Design review: a nanobody against an SNF2 family helicase

The binder covers a face of a Superfamily II DNA/RNA helicase of the SNF2 family, from Pseudomonadales, built from a helix with acidic and apolar side chains, several strands and the loops between them. The target sequence used here may be one domain of the full protein. Structures and binding effects in this document are all computed; none has been measured.

Target sequence: MTVSAAESSSRNLLLRMKEGGFDFARIHAIDFYVVFPAQAPAQRAAQLFRGESLNTQVYLRANGSWYLQVSKVMHASHAEIDDFEHSLEALVLPFGGIADGWGVTQEPGTSCAESPGRF

Starting nanobody (VHH), the first reference: QVQLVESGGGSVQAGGSLRLSCAASGNLSSFYAMGWFRQGPGKEREGVASIRISSGGTYYTDSVKGRFTISQDNAKNTIYLQMNSLKPEDTAMYFCAGPFRPGDGELPGRYAFYWGRGTQVTVSS

Predicted structure:
């Protein structure tokens, strides 16, 4: 498999997390974002993500778009993030969802030197 | 600021093909992902195909899988939808759309989500 531009983008975020002292040895709630044309399809899609380590929120952003946030407790590894994003993208497309990346909030008390906030 | 302009729609007989284009006025690489959506008469807008711009990964709904192909040309800031073996059920207004993120590490939803104005596809039996 050839590394693509998108894998480079996730790799770049992971590199910045490493440079900021993110604690990769711990599990974290990783937030995955999907944008929808309307509230109802976002709410229907949210029902697909049921599980012990999953949490969902549907909300309106200032840009006027409806978002589904799927939070999964996992390690912030490139492989695990890619695997979940792949599944997420396939599942939400019939509802009109388009992936809009992922992020993680670093918890207080971790060894984060530069970016203690949200990645 | 960013405009998305669809083209390539039209009328075609069942079994025919069309290629849709969606030209972005800004850099295509500033979109995390882009997709094609459609809205048929009396129906809700639904996703058809999507592409993650940086990876080139593609996704399709079951109703179009094997018949439609989404692709990108970053040099032309354009995404395409090649539609083959068209059916009357594919009749719809087709839109391209995507979340704009001009830099790596930007928070999702901070910038605008852009829609094109649509291009009509009509498939007659």
């Amino acid at each position: 498999m050839t590394v693509s531009a998108a894998e480079s983008s996730s790799r770049n975020l992971l590199l910045r997390m490493k440079e900021g002292g993110f604690d990769f040895a711990r599990i974290h709630a990783i937030d995955f974002y999907v944008v929808f044309p309307a509230q109802a399809p976002a709410q229907r899609a949210a029902q697909l993500f049921r599980g012990e380590s999953l949490n969902t929120q549907v909300y309106l952003r200032a840009n006027g778009s409806w978002y589904l946030q799927v939070s999964k407790v996992m390690h912030a590894s490139h492989a695990e993030i890619d695997d979940f994003e792949h599944s997420l993208e396939a599942l939400v497309l019939p509802f009109g969802g388009i992936a809009d990346g992922w992020g993680v909030t670093q918890e207080p008390g971790t060894s984060c030197a530069e970016s203690p906030g949200r990645f | 600021q960013v405009q998305l302009v669809e083209s390539g729609g039209g009328s075609v007989q069942a079994g025919g093909s069309l290629r849709l284009s969606c030209a972005a006025s800004g850099n295509l690489s500033s979109f995390y992902a882009m997709g094609w959506f459609r809205q048929g008469p009396g129906k809700e807008r639904e996703g058809v195909a999507s592409i993650r711009i940086s990876s080139g990964g593609t996704y399709y709904t079951d109703s179009v899988k094997g018949r439609f192909t989404i692709s990108q040309d970053n040099a032309k800031n354009t995404i395409y939808l090649q539609m083959n073996s068209l059916k009357p059920e594919d009749t719809a207004m087709y839109f391209c759309a995507g979340p704009f993120r001009p830099g790596d590490g930007e928070l999702p939803g901070r910038y605008a989500f852009y829609w094109g104005r649509g291009t009509q596809v009509t498939v007659s039996s």

Numbering is sequential along each chain, not an antibody scheme. On the target, the helix offers Glu85, His86, Glu89, Ala90, Leu93 and Pro94; strands offer Val35, Arg61 and the run from Ile98 to Gly101; Pro37, Asn63 and Arg118 lie in loops. On the binder, Tyr32 in CDR1 hydrogen-bonds to Glu85, and Arg52 in CDR2 forms salt bridges with Glu85 and Glu89. Tyr59 in CDR2 contacts the same helix, while CDR3 reaches the strands, with Phe113 against Val35 and Ile98. Framework residue Glu44 pairs with target Arg44.

1. The first mutant carries A112G, near the end of the binder's CDR3. The edit is predicted to be advantageous, and Gly112 enters the reference. Ala112 has only a marginal contact with target Asn63, and Gly112 has the same. The pose shifts: binder Arg52 now also lies against Glu89, while Pro108 leaves Tyr33 and the backbones of Gly109 and Tyr111 lose hydrogen bonds to Asp100 and Asn63. These contacts do not explain the gain.

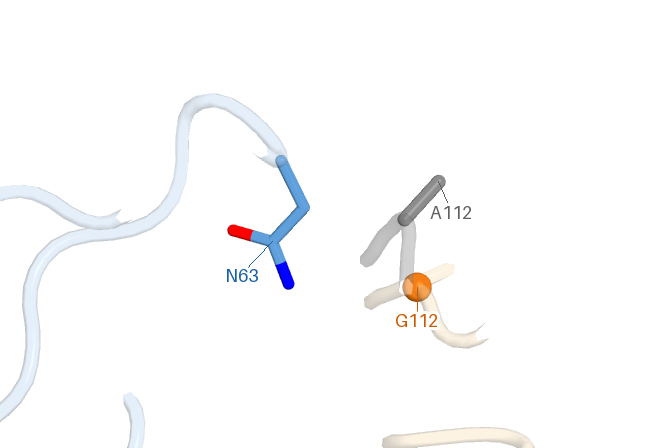
Close-up of A112G beside target Asn63, with the old side chain in gray, the new one in orange and the target residue in blue. These views use one predicted model apiece and draw its polar contacts as dashes; only those that persist from model to model count as bonds in the text.

2. The next mutant carries Y59I, in CDR2, facing the target's helix. Predicted affinity is higher, so Ile59 joins the reference. Tyr59 hydrogen-bonds to His86 and Glu89 and also rests against Ala90. Ile59 gives up the hydrogen bonds but keeps contact with all three residues and adds Leu93. The backbone of binder Gly47 also gains a hydrogen bond to the backbone of Leu93. A plausible reason is that an apolar side chain suits Ala90 and Leu93 better than a polar hydroxyl does.

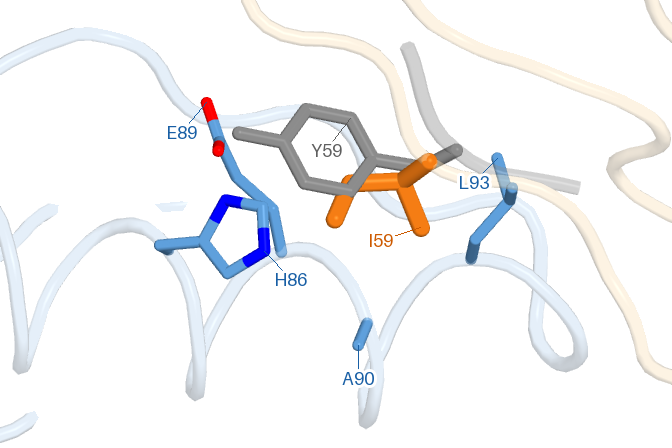
Close-up of Y59I with target residues His86, Glu89, Ala90 and Leu93.

3. R101F changes a CDR3 residue beside target Asp100. This edit is predicted to be damaging, and the reference stays as it is. Arg101 forms a salt bridge with Asp100 and its side chain hydrogen-bonds to that residue's backbone. Phe101 has no lasting contact with the target. The likely reason is lost charge pairing: phenylalanine is neutral and cannot replace it.

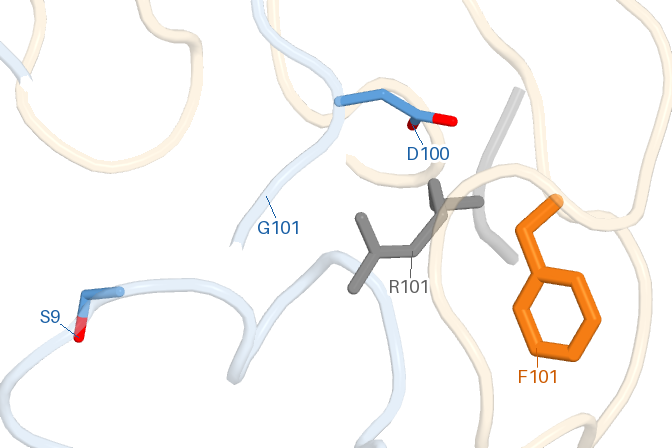
Close-up of R101F with target residues Ser9, Asp100 and Gly101.

4. G112Y returns to the CDR3 position next to target Asn63. It is predicted to be strongly damaging, so Gly112 remains. The new Tyr112 makes a fuller contact with Asn63 than glycine does, yet the neighboring Gly109 loses its backbone hydrogen bond to the same residue. With alanine also predicted to be weaker than glycine here, the simplest inference is that the position has little room for a side chain.

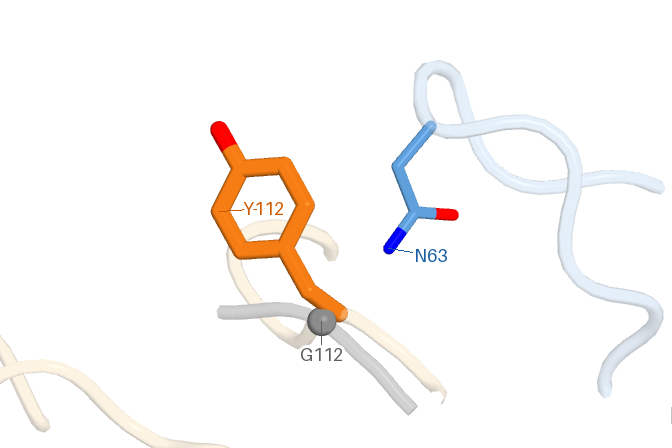
Close-up of G112Y with target residue Asn63.

5. Three edits come together in this mutant: Y32W and A33M in CDR1, and R52G in CDR2. Predicted affinity is much lower, and none of them is kept. Trp32 loses the hydrogen bond to Glu85 and the contact with Ala99, though it gains Ser9 and keeps Asp100 and Gly101. Met33 holds on to Ile98 and adds Glu89 and Ala99. Gly52 gives up Arg52's salt bridges with Asp82, Glu85 and Glu89. Losing that positive charge opposite an acidic patch probably hurts, but the mutant does not separate the three effects.

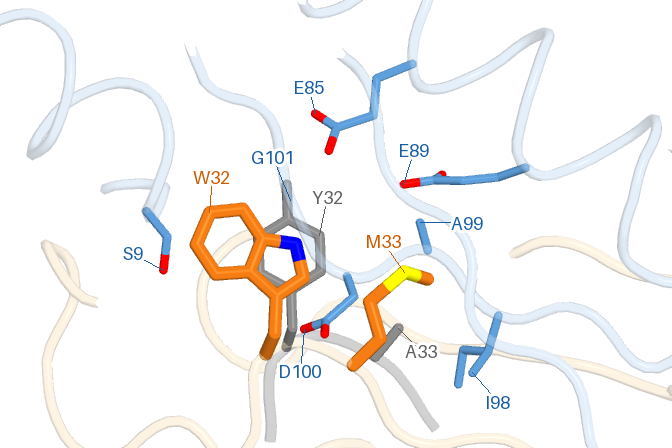
Close-up of Y32W and A33M with target residues Ser9, Glu85, Glu89, Ile98, Ala99, Asp100 and Gly101.

6. G35Y places a large side chain at the end of CDR1, near target Ile98. The edit is predicted to be strongly damaging, and Gly35 stays. On paper Tyr35 gains a good deal: a hydrogen bond to Glu89, another to the backbone of Ala99, and contact with Leu93 and Ile98. Its neighbors pay for it, as Tyr32 leaves Ala99, Arg52 no longer rests against Glu85, and Ile59 leaves Leu93. The bulk of tyrosine probably disturbs contacts that were already in place.

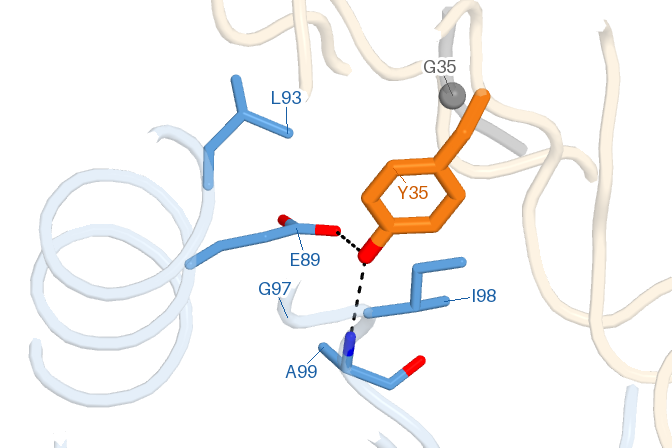
Close-up of G35Y with target residues Glu89, Leu93, Gly97, Ile98 and Ala99.

7. This mutant combines S50D and R52H in CDR2 with G105Y in CDR3. Together they are predicted to be strongly damaging, and the reference is unchanged. In the reference, Ser50 touches Ile98, Arg52 pairs with Asp82, Glu85 and Glu89, and Gly105 only grazes Arg16. The model gives no reliable placement for the mutant, so its new contacts cannot be read. Swapping arginine for the weaker base histidine may loosen the charge pairing, but the blame cannot be divided among the edits.

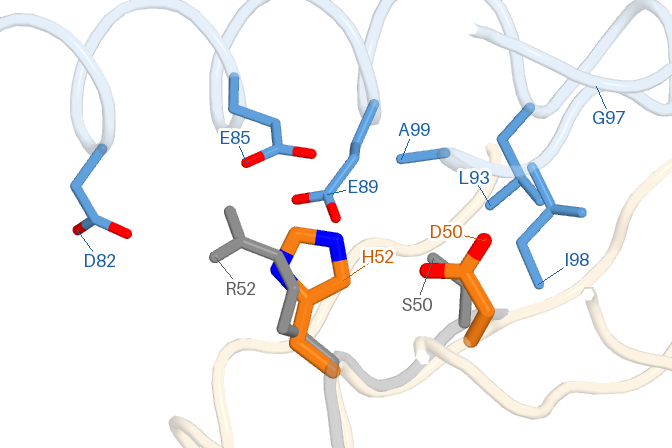
Close-up of S50D and R52H, with the variant laid onto the earlier design's pose, and target residues Asp82, Glu85, Glu89, Leu93, Gly97, Ile98 and Ala99.

8. G35M tries an apolar side chain at the same CDR1 position as G35Y. It too is predicted to be damaging, and glycine is retained. Met35 rests against Gly96 and Ile98, where Gly35 has only a slight contact with Ile98. The pose shifts, and Tyr32 trades its hydrogen bond to Glu85 for one to Asp100 while leaving Ala99 and Gly101. Since a polar aromatic and an apolar chain both do worse than glycine, size is the likelier problem.

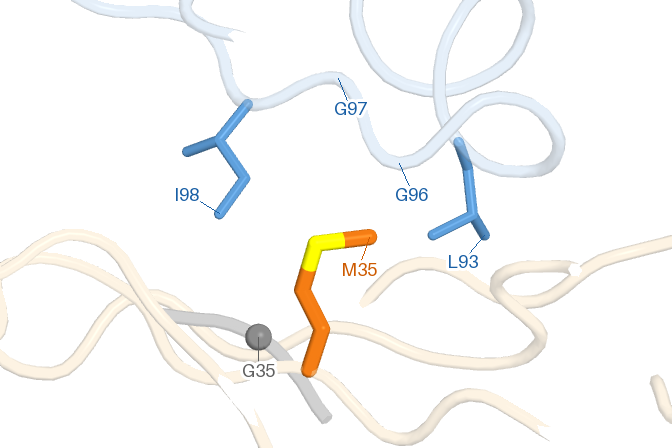
Close-up of G35M with target residues Leu93, Gly96, Gly97 and Ile98.

9. Y32K in CDR1, I59L in CDR2 and F113L in CDR3 are made together. The combination is predicted to be tolerated, with affinity about level, and the reference does not change. Lys32 keeps none of Tyr32's contacts with Glu85, Ala99, Asp100 and Gly101. Leu59 still meets Glu89 and Ala90 but not His86 or Leu93. Leu113 keeps Val35, loses Ile98 and gains a backbone hydrogen bond to Ser65. Gains and losses may offset one another, but the contacts do not show which edit does what.

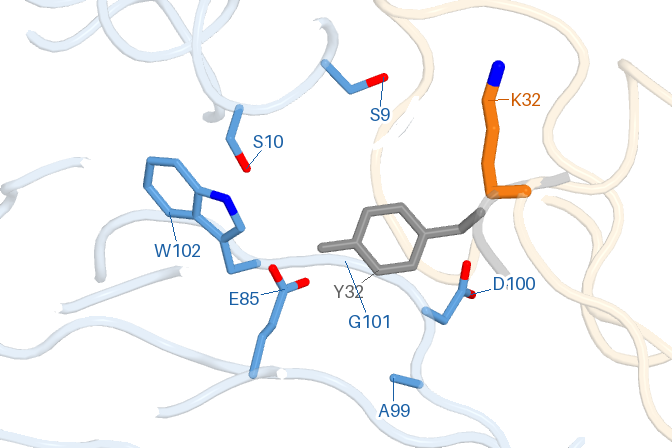
Close-up of Y32K with target residues Ser9, Ser10, Glu85, Ala99, Asp100, Gly101 and Trp102.

10. I59W puts a large aromatic ring at the CDR2 position facing the helix. Predicted affinity is much lower, and Ile59 stays. Ile59 sits against His86, Glu89, Ala90 and Leu93, whereas Trp59 has only faint contact with Ala90 and Leu93. The pose shifts as well, and binder Thr61 loses Leu93 and Pro94. Tryptophan is probably too large for this site, which takes isoleucine well.

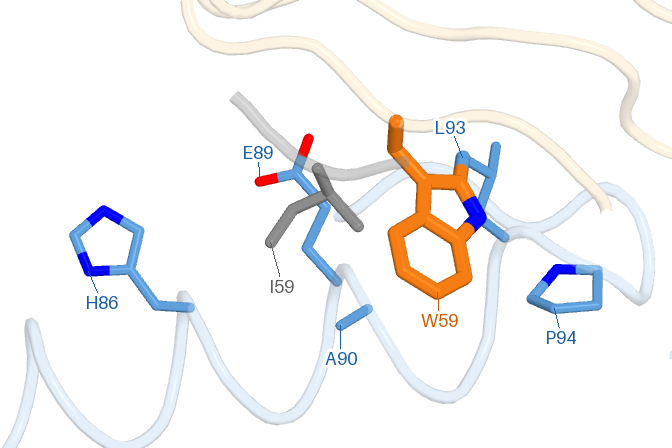
Close-up of I59W with target residues His86, Glu89, Ala90, Leu93 and Pro94.

11. P99R introduces a positive charge early in CDR3, beside target Asp100. The edit is predicted to be strongly damaging, so the reference keeps Pro99. Arg99 does form a salt bridge with Asp100, but it loses Pro99's contacts with Val35 and Ile98. Tyr32 also leaves Asp100, and Thr61 leaves Leu93 and Pro94. A long charged side chain is probably a poor match for the apolar residues here, and the new charge pair does not make up for it.

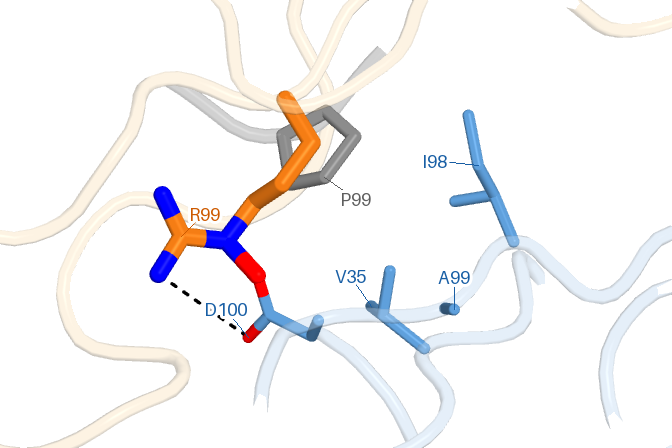
Close-up of P99R with target residues Val35, Ile98, Ala99 and Asp100.

12. The edits here are G57S in CDR2, with G105L and F113W in CDR3. As a set they are predicted to be strongly damaging, and none is carried forward. Residue 57 has no lasting target contact before or after. Leu105 loses the slight touch on Arg16 that Gly105 had. Trp113 keeps Ile98 but exchanges Val35 for Pro37, and the pose shifts. The larger ring at 113 may fit poorly, though the other edits could share the cause.

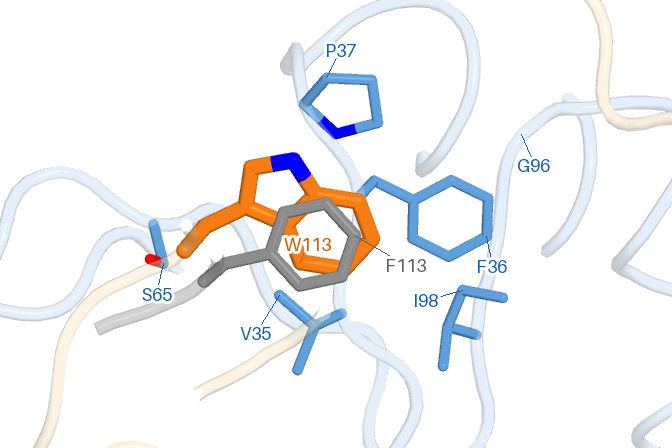
Close-up of F113W with target residues Val35, Phe36, Pro37, Ser65, Gly96 and Ile98.

13. S55W adds a large aromatic side chain in CDR2, at the edge of the interface. It is predicted to be damaging, and Ser55 remains. Ser55 only brushes Ala6, while Trp55 settles against Asp82. Elsewhere Pro108 leaves Tyr33, and the backbones of Gly109 and Tyr111 lose hydrogen bonds to Asn63. Tryptophan has no charge to pair with Asp82, so the new contact is probably worth little.

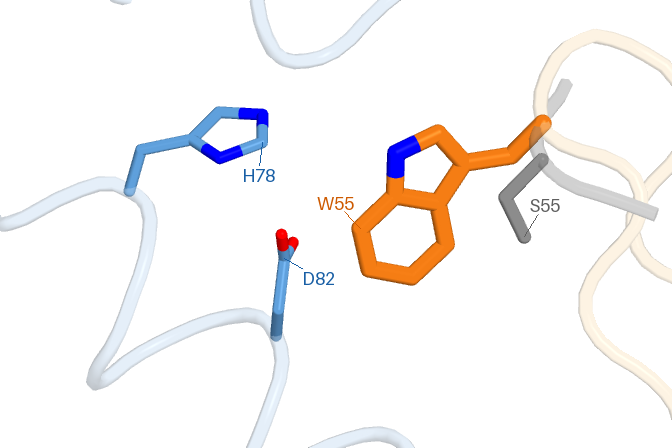
Close-up of S55W with target residues His78 and Asp82.

14. R52K swaps one positively charged residue for another in CDR2. The edit is predicted to be tolerated, with affinity about the same, so Arg52 stays in the reference. Lys52 keeps the salt bridges with Glu85 and Glu89 but loses the one with Asp82, along with arginine's broader contact with Glu85. The retained positive charge is the likely reason so little changes.

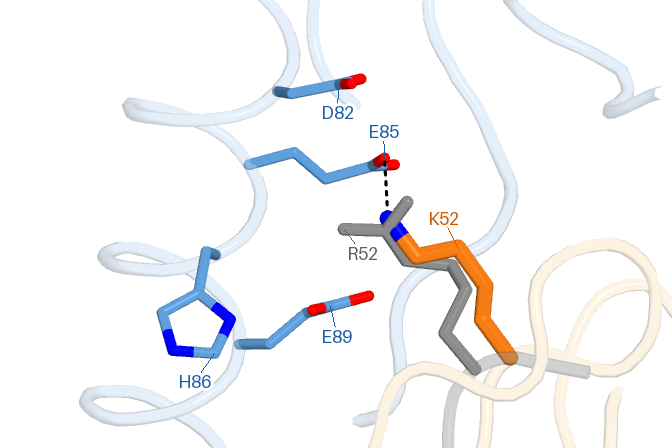
Close-up of R52K with target residues Asp82, Glu85, His86 and Glu89.

15. P99T, G103P and F113S, all in CDR3, are made together. The set is predicted to be advantageous, and all three edits enter the reference. Thr99 gives up Val35, keeps Ile98 and Asp100, and adds Ala99, including a side-chain hydrogen bond to its backbone. Residue 103 has no lasting target contact before or after. Ser113 keeps Val35 but loses Ile98. Phe37 gains Leu93 and the backbone of Gly112 gains a hydrogen bond to Tyr67, while Ile59 leaves Leu93 and Arg101 loses its salt bridge with Asp100. Threonine's small, polar side chain may suit this strand, but no mutant isolates its share.

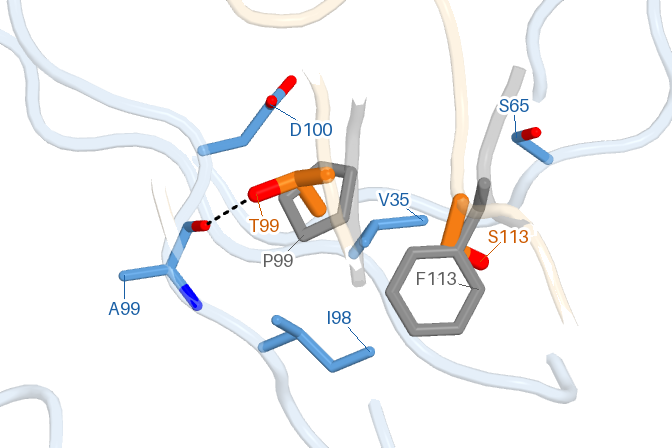
Close-up of P99T and F113S with target residues Val35, Ser65, Ile98, Ala99 and Asp100.

16. L107F enlarges an apolar side chain in CDR3, near the target's C-terminal end. It is predicted to be strongly damaging, and Leu107 stays. Leu107 has only slight contact with Arg118 and Phe119, and Phe107 has no lasting contact at all. The binder also adopts a different pose. So small a local loss does not explain so large a drop.

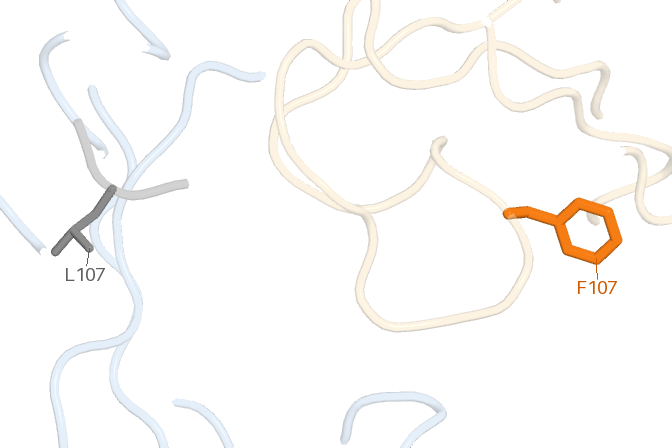
Close-up of L107F, with the old binder laid onto the new pose and no target residue close enough to be drawn.

The best design overall is therefore the reference set by the fifteenth mutant, which differs from the start by Y59I, P99T, G103P, A112G and F113S. Its predicted affinity is much higher than the starting design's.

Final design: QVQLVESGGGSVQAGGSLRLSCAASGNLSSFYAMGWFRQGPGKEREGVASIRISSGGTIYTDSVKGRFTISQDNAKNTIYLQMNSLKPEDTAMYFCAGTFRPPDGELPGRYGSYWGRGTQVTVSS

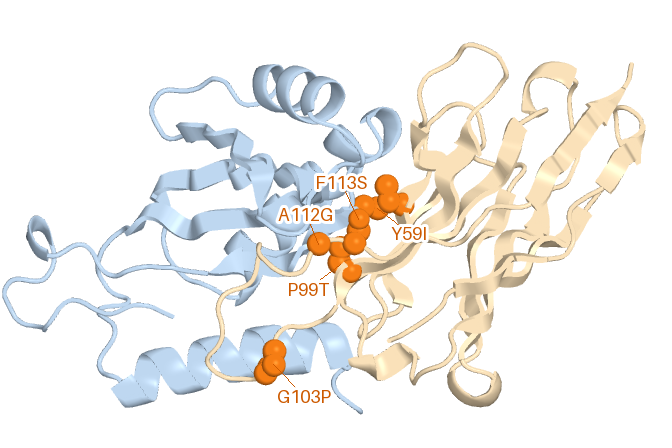
The whole final complex, with the target in pale blue, the binder in pale orange and the side chains that differ from the start as orange spheres.

What this target wants, as far as the predictions go, is a positive charge facing its acidic helix and compact side chains around it. At binder position 52, arginine or lysine is favored opposite Glu85 and Glu89; glycine and histidine appear only in damaging combinations. Position 59 favors a mid-sized apolar residue against His86, Glu89 and Ala90: isoleucine is predicted to beat tyrosine and tryptophan, and leucine is tolerated alongside other edits.

Positions 35 and 112 favor glycine, and every larger residue tried there is predicted to be weaker. At 99, threonine against Ile98, Ala99 and Asp100 belongs to the best set, while arginine is disfavored. Serine at 113 comes from that same set, so its own value is uncertain; leucine is tolerated in company, and tryptophan appears only in a damaging group. Arg101 is favored over phenylalanine, yet its salt bridge is absent from the best design, so that pairing is not indispensable. The backbone from Gly109 to Gly112 also carries much of the interface, through hydrogen bonds to strand and loop residues such as Arg61, Asn63 and Tyr67.

The predictions advise against added bulk at 35, 55, 59, 107 and 112, and against judging an edit by its new contacts alone: Tyr35, Arg99 and Tyr112 all gain contacts and are still predicted to bind much more weakly.